# Nanobody variants against the molybdopterin synthase sulfur carrier subunit

The site on the molybdopterin synthase sulfur carrier subunit poses a mixed chemical problem. Largely nonpolar strand and loop residues adjoin a helical surface rich in charged and polar groups, so a binder must cover the former without stranding the latter. The binder here is a 124-residue nanobody. All structures and effects on binding are computed estimates, with no measurements behind them.

Target: IVFLLQVCVLYFAKSVELTGVKEEKTVAVPTPISSHDLWKLLVQRHPRLCTLQDGVVLAVRQEYVPIGDQVLTLGDGDEVAVVPPLSGG

Starting nanobody: QVQLQESGGGLVQAGGSLRLSCAASGRTLDDINVGWFRQAPGKEREFVATVLTVIDTAVYADFVKGRFTLSRDNAKNMVYLQMNSLKPEDTAVYYCGAGSQDAPEPSAKGYDYWGQGTQVTVSS

Predicted structure:
Amino acid sequence: IVFLLQVCVLYFAKSVELTGVKEEKTVAVPTPISSHDLWKLLVQRHPRLCTLQDGVVLAVRQEYVPIGDQVLTLGDGDEVAVVPPLSGG
Amino acid sequence: QVQLQESGGGLVQAGGSLRLSCAASGRTLDDINVGWFRQAPGKEREFVATVLTVIDTAVYADFVKGRFTLSRDNAKNMVYLQMNSLKPEDTAVYYCGAGSQDAPEPSAKGYDYWGQGTQVTVSS
């Protein structure tokens, strides 16, 4: 019941610097998937993202999703945003 | 370096079952993604199933939907594909491929090492 589909991943703020891109339009991800496992796959794709670990959240369908055990059911072409923590001054 | 050898193919009637095996050597299954692909005459090699080792999850091509089950035995360094409810359109040479763990895509491009293939023929 787990199958791969393609999503659009959007990177914001520090994550743009760490990945070198603002978006990737066709990223294959399994669904259903926990936000924790989704994050692990994104870090596998872009290893420097691991530096955001303690404050990063994902955004899916305009809702923030903390990194954890919450299971996501993604649709083909969904947008997954990587939202890093605000930089402190 | 990794070497892969497939076995378990053969001739089976529609509705039947086969179990394919992929023996890996040179690297352990903890370090690589091993997936199953197939290639029918005149077609490109297409993704069937893999285990994404980073999240320890089997994933399948849409056309498989519940008919095939991927499993592995890390102690024997073996990956298996249990194929049930076989259809004539499943006729193809089945290959196992190995790639790095940073290649989670369902395309052959993410796999660097291939076995020789095992023929599966499903008659009606």

Numbering is sequential along each chain and follows no antibody scheme. Every edit is in the nanobody, and each variant is compared with the parent, the best design up to that point.

Initially, CDR2 residues Leu52, Val54, Ile55, Thr57 and Val59 supply most of the interface. Framework Phe47 meets target Leu4, while in CDR3, Glu105 forms a salt bridge with target Arg45 and Pro106 rests on target Ala28.

## 1. I55P

I55P ranks worse. In the parent, CDR2 Ile55 lies against target Asp37, Lys40 and Leu41, whereas the variant has no reliable binding pose. Proline offers less nonpolar reach and restricts the backbone, either of which could unsettle this helix contact.

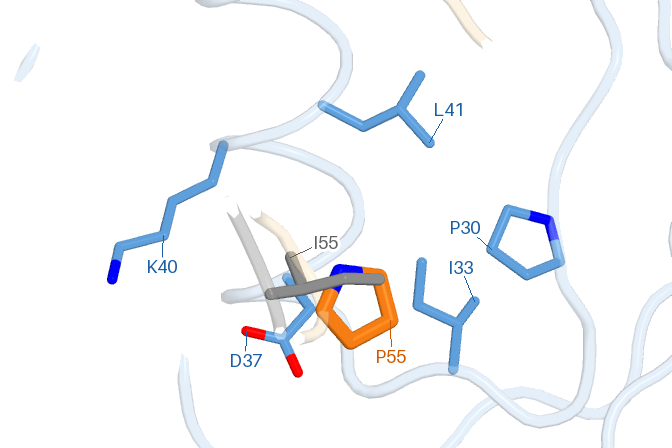
I55P near target Asp37, Lys40 and Leu41, with the old side chain gray, the new one orange and target residues blue. In every panel, a dashed line is a polar contact in that particular model; the discussion ignores those that don't recur across predictions.

## 2. V54A/A58D/P104K

This variant ranks worse and cannot be placed with confidence. CDR2 Val54 had contacted target Lys40 and Gln44, also hydrogen-bonding to Lys40 through its backbone. CDR2 Ala58 had grazed target Val2, and CDR3 Pro104 target Leu4 and Gln44. A smaller contact at 54 or new charges near nonpolar residues could be responsible.

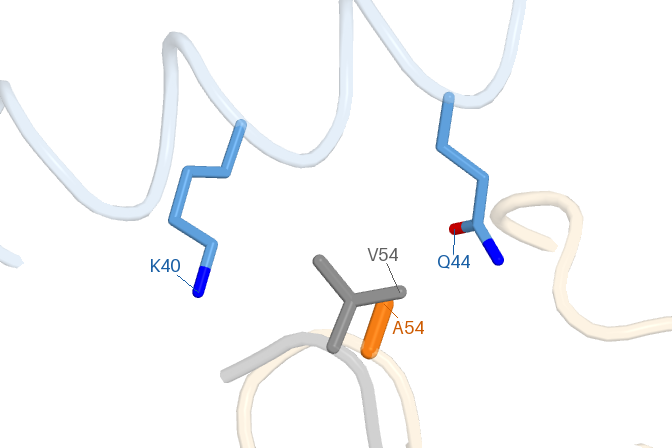
V54A beside target Lys40 and Gln44.

## 3. P104T

P104T ranks better and becomes the parent. Proline at this CDR3 position brushed target Leu4 and Gln44, and threonine brushes only Gln44, so the contacts do not explain the gain. Threonine does bring a hydroxyl and a backbone NH, and may let the loop settle more comfortably.

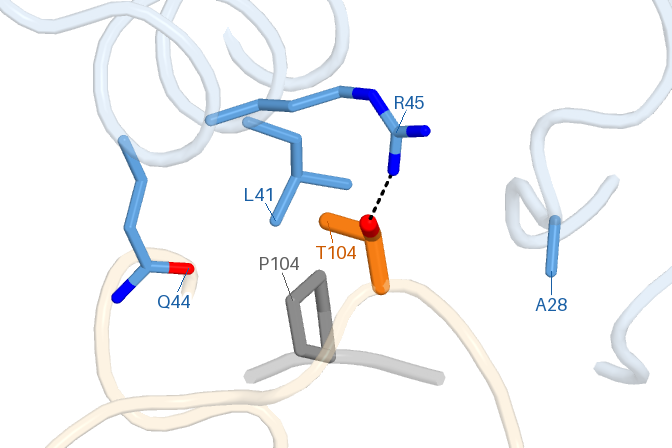
P104T among target Ala28, Leu41, Gln44 and Arg45.

## 4. I55R

With I55R, the design ranks far worse. The isoleucine contacts with target Asp37, Lys40 and Leu41 give way to an uncertain pose. Arginine could in principle pair with Asp37, but it probably suits neither nonpolar Leu41 nor positively charged Lys40.

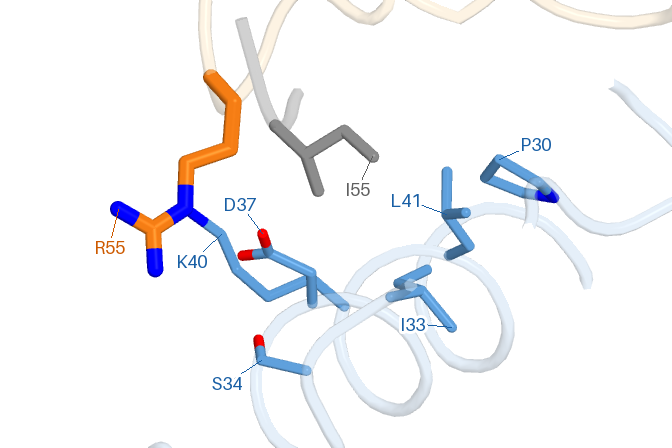
I55R laid onto the parent's pose, near target Asp37, Lys40 and Leu41.

## 5. D102A

D102A ranks about level with the parent and is not kept. CDR3 Asp102 skimmed target Gln44, while alanine has no consistent partner. Binder Thr104 gains contact with target Val27 and hydrogen bonds through its backbone to target Ala28 and Arg45, but binder Leu52 and Val54 lose target Leu41. These shifts may offset each other.

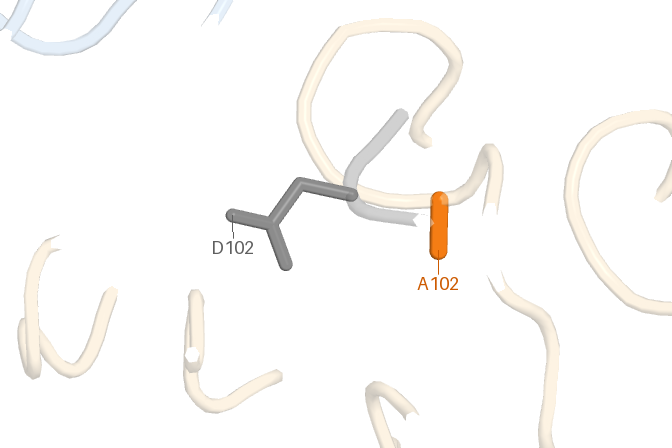
D102A, with the old binder laid onto the new pose and no target residue close enough to draw.

## 6. I55P

On the Thr104 parent, I55P ranks far worse. Again no dependable pose remains once isoleucine is removed from target Asp37, Lys40 and Leu41. The CDR3 improvement evidently cannot compensate for proline here.

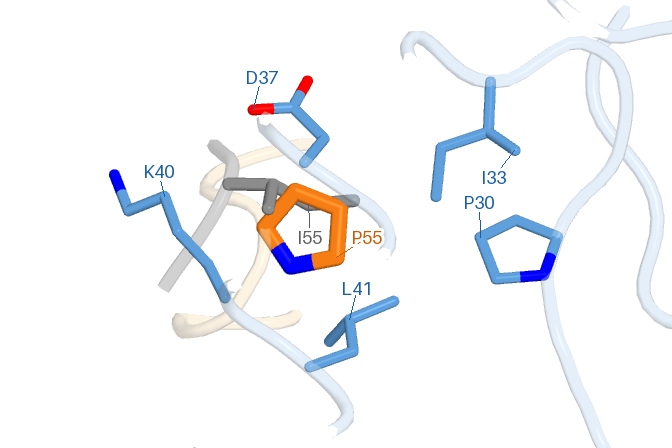
I55P laid onto the parent's pose, near target Asp37, Lys40 and Leu41.

## 7. I32Y/D102A

The pair ranks better and is carried forward. Neither isoleucine nor tyrosine at CDR1 position 32 steadily touches the target, and Ala102 lightly meets target Arg45 as well as Gln44. Binder Gln101 now lies against target Gln44, and Thr104 sits on target Ala28 and hydrogen-bonds to its backbone, although Leu52 loses target Leu41. Since D102A alone was neutral, Tyr32 probably contributes indirectly, perhaps together with Ala102.

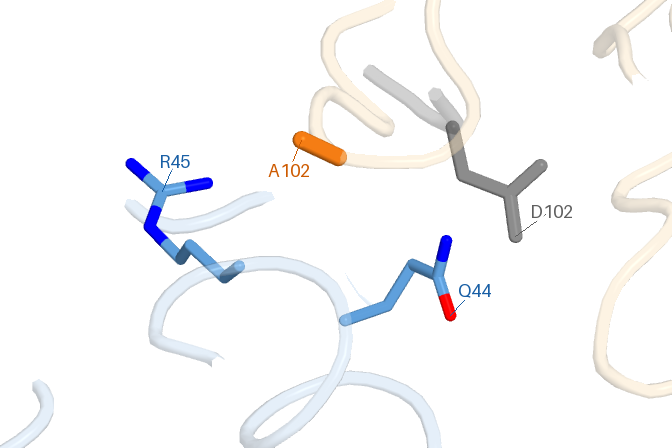
D102A near target Gln44 and Arg45, with the old binder laid onto the new pose.

## 8. A102D/T104V/S107D

These CDR3 edits together rank worse. Val104 keeps the contact with target Ala28 but lacks the hydroxyl to bond with its backbone, a plausible cost. Asp102 grazes only target Gln44, and position 107 has no steady contact before or after. New links from binder Val59 and the Tyr60 backbone to target Val2 do not make up the difference.

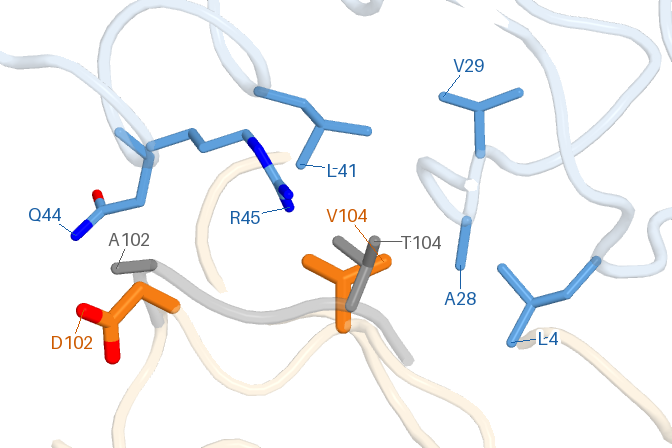
T104V and A102D near target Ala28, Leu41, Gln44 and Arg45.

## 9. A58P/K109E

The ranking is essentially unchanged, and the parent stays. Pro58 in CDR2 skims target Val2 as alanine did, and CDR3 position 109 has no stable partner with either charge. Both positions appear peripheral.

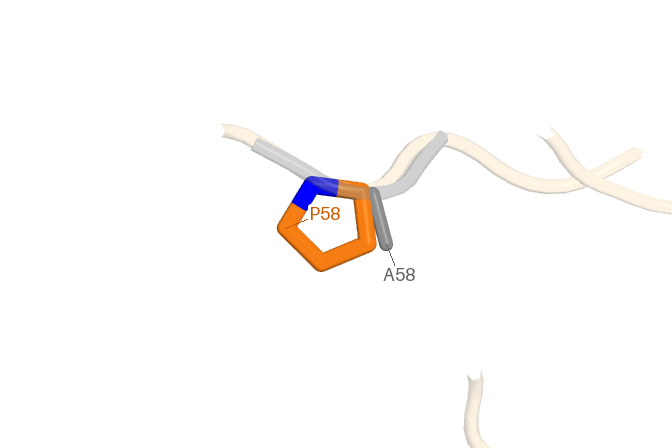
A58P, with no target residue close enough to draw.

## 10. A58P/E105G

A58P/E105G ranks far worse, and its pose is unreliable. Ala58 had only a marginal contact with target Val2, whereas CDR3 Glu105 formed the salt bridge to target Arg45. Because Pro58 was tolerated in variant 9, glycine is the likelier cause: it removes the carboxylate and loosens the loop.

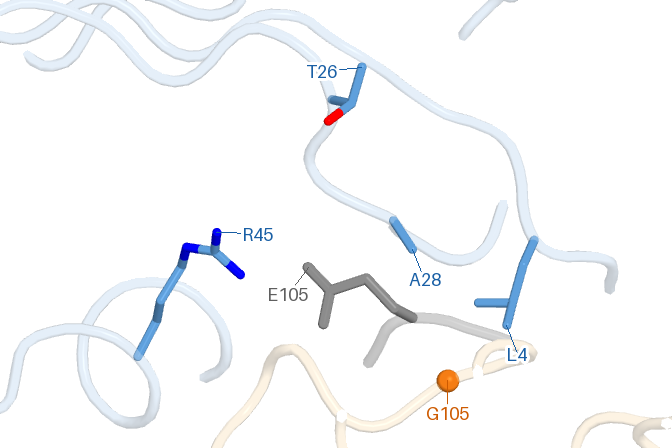
E105G near target Thr26, Ala28 and Arg45.

## 11. A102D/T104L

This combination ranks far worse. Leu104 lies against target Leu41, giving up both threonine's contact with target Ala28 and its hydrogen bond. Asp102 presses on target Gln44, and binder Val59 and Tyr60 again engage target Val2. As in variant 8, losing the small polar residue at 104 may be the problem, though both variants also restore Asp102.

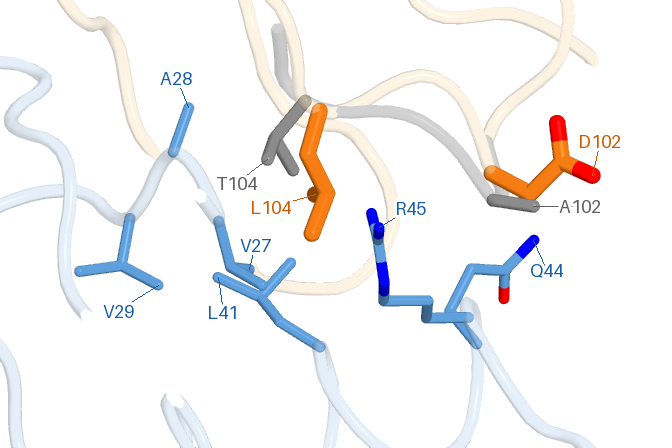
T104L and A102D near target Ala28, Leu41, Gln44 and Arg45.

## 12. L52K/I55V/V59L

The CDR2 triple ranks far worse, with no trustworthy pose. In the parent, Leu52 covers target Pro30, Ile55 meets target Asp37 and Leu41, and Val59 meets target Leu4. Adding a charge while resizing two nonpolar side chains probably spoils a close fit, but the effects cannot be separated.

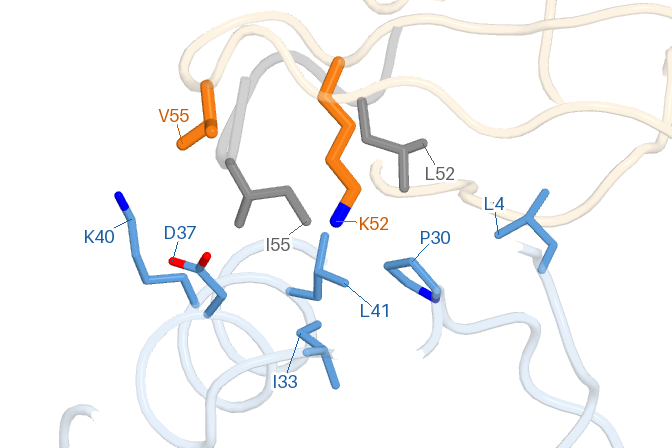
I55V and L52K laid onto the parent's pose, near target Pro30, Asp37 and Leu41.

## 13. V59T/Q101D/E105D

Although each edit is modest, the variant ranks far worse and its placement is uncertain. The original residues engaged target Leu4, Gln44 and Arg45, respectively. Thr59 would put a hydroxyl against a nonpolar partner, and the shorter aspartates in CDR3 may fail to reach theirs.

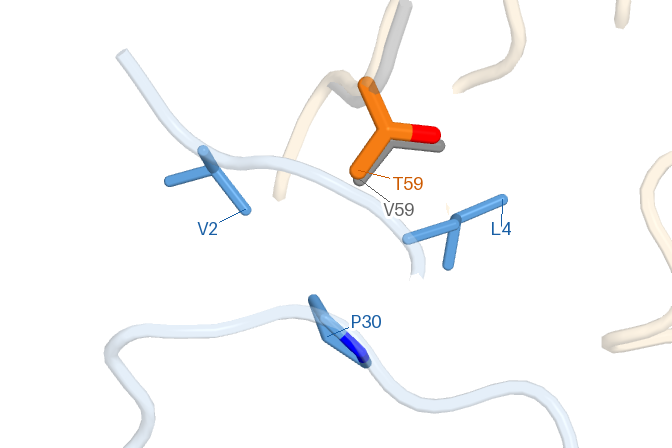
V59T near target Val2, Leu4 and Pro30.

## 14. Q101L

Q101L ranks much the same as the parent and is set aside. Leucine lies against target Gln44 as glutamine did, suggesting that this CDR3 contact needs no amide. Binder Ala102 moves into firmer contact with Gln44, while Val54 loses target Leu41.

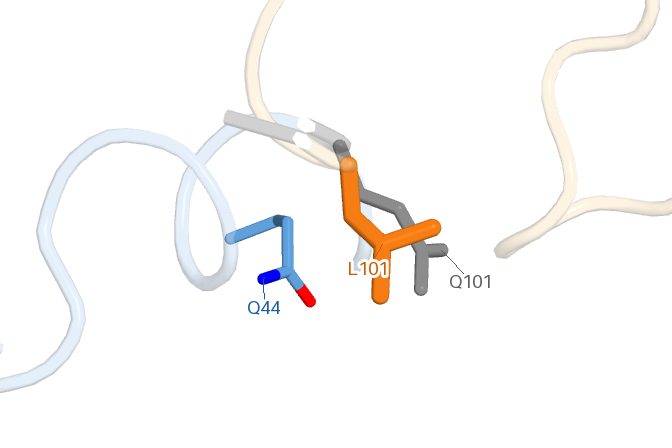
Q101L beside target Gln44.

## 15. L29I/A58P/Q101L

This set ranks better and becomes the parent. The contact changes match those of Q101L alone: Leu101 and Ala102 meet target Gln44, and Val54 loses target Leu41. Pro58 still skims target Val2, and CDR1 position 29 remains without a steady contact. The interface does not explain the gain, which may come from Ile29 or from the combination shaping the loops.

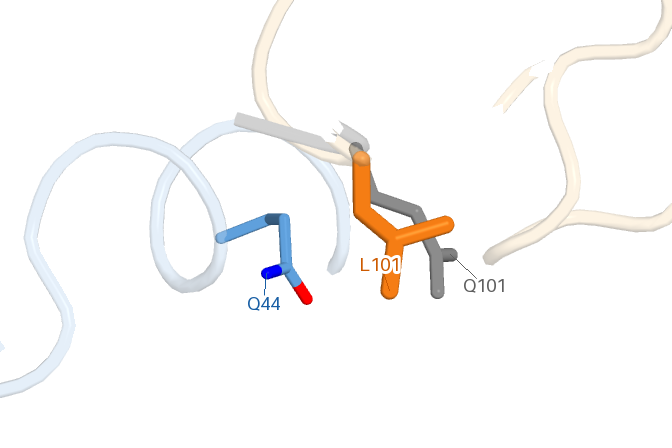
Q101L, one of this variant's edits, beside target Gln44.

## 16. G99I

G99I ranks far worse. Neither residue at this CDR3 position consistently touches the target, and the only contact gained is between binder Ile55 and target Lys40. The cause may be internal, since a bulky branched residue cannot easily adopt the conformations open to glycine.

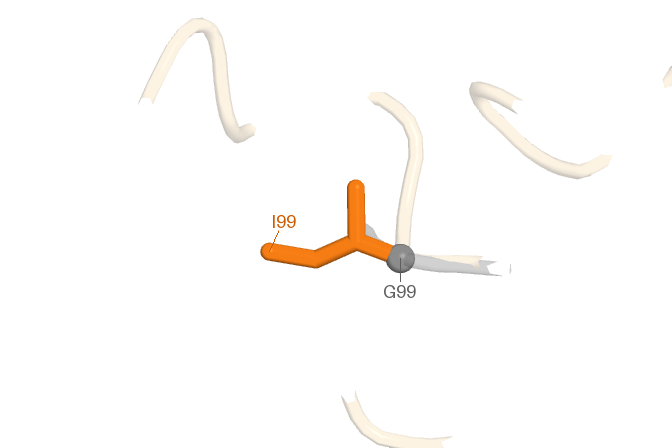
G99I, with no target residue close enough to draw.

## 17. A103N

A103N ranks better and is retained. Neither alanine nor asparagine at this CDR3 position has a steady target partner, so the contacts offer no explanation. Asparagine often suits turns and might help position the neighbouring Thr104.

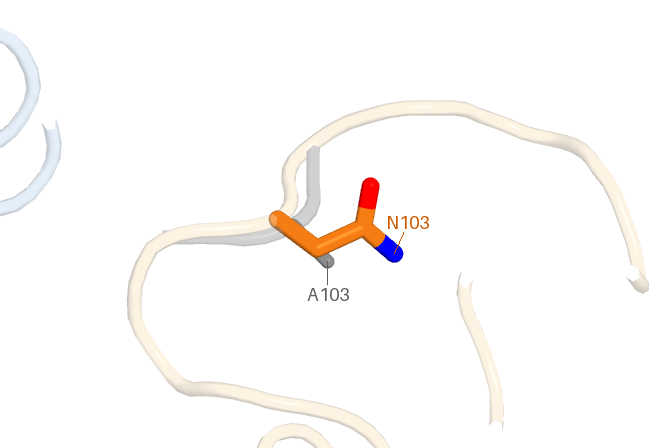
A103N, with no target residue close enough to draw.

## 18. P58T

P58T ranks on a par with the parent, which is kept. Threonine grazes target Val2 as proline did, and binder Thr104 adds a contact with target Leu41 without evident benefit. This edge of CDR2 seems to accept several small, uncharged residues.

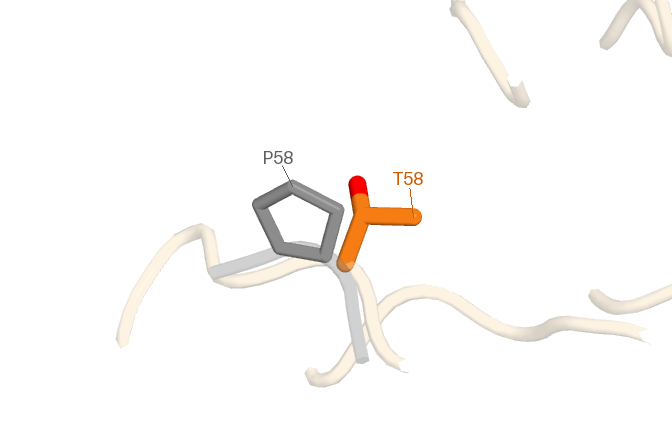
P58T, with no target residue close enough to draw.

## Final design and target preferences

The best design is variant 17, which carries L29I/I32Y/A58P/Q101L/D102A/A103N/P104T. It ranks far better than the starting nanobody and has a confidently predicted interface.

Final nanobody: QVQLQESGGGLVQAGGSLRLSCAASGRTIDDYNVGWFRQAPGKEREFVATVLTVIDTPVYADFVKGRFTLSRDNAKNMVYLQMNSLKPEDTAVYYCGAGSLANTEPSAKGYDYWGQGTQVTVSS

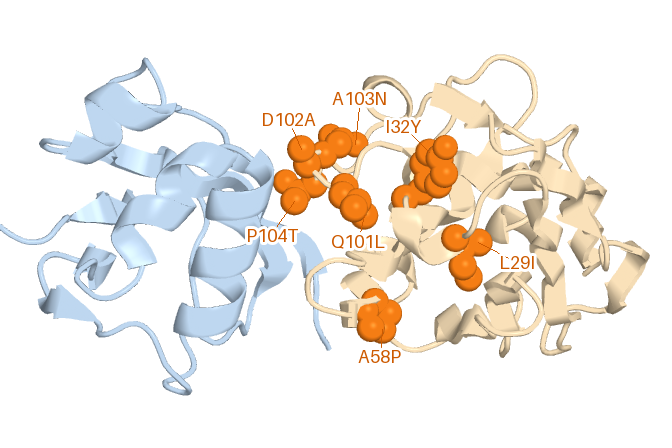
The final complex, with the target pale blue, the binder pale orange and side chains that differ from the start as orange spheres.

The predictions favor keeping the nonpolar contacts of CDR2 and the framework. Binder Leu52 covers target Pro30, and Phe47 and Val59, joined by CDR3 Pro106, cover target Leu4, with Thr57 beside target Val2. On the helical surface, binder Ile55 meets Asp37, Lys40 and Leu41, while Val54 contacts Lys40 and Gln44 and hydrogen-bonds to Lys40 through its backbone.

In CDR3, they favor a small hydroxyl-bearing residue at 104 and glutamate at 105. Both hydrogen-bond to the backbone of target Ala28 in the final model, although Glu105 paired with target Arg45 in earlier ones. Position 101 accepts glutamine or leucine against target Gln44. Asn103 helps without steady contact, and CDR1 Ile29 and Tyr32 may do so too.

The clearest edits to avoid are proline or arginine at 55 and isoleucine in place of Gly99. Evidence from combined edits also argues against valine or leucine at 104, shortening Glu105, and adding charge or polarity to the nonpolar face of CDR2.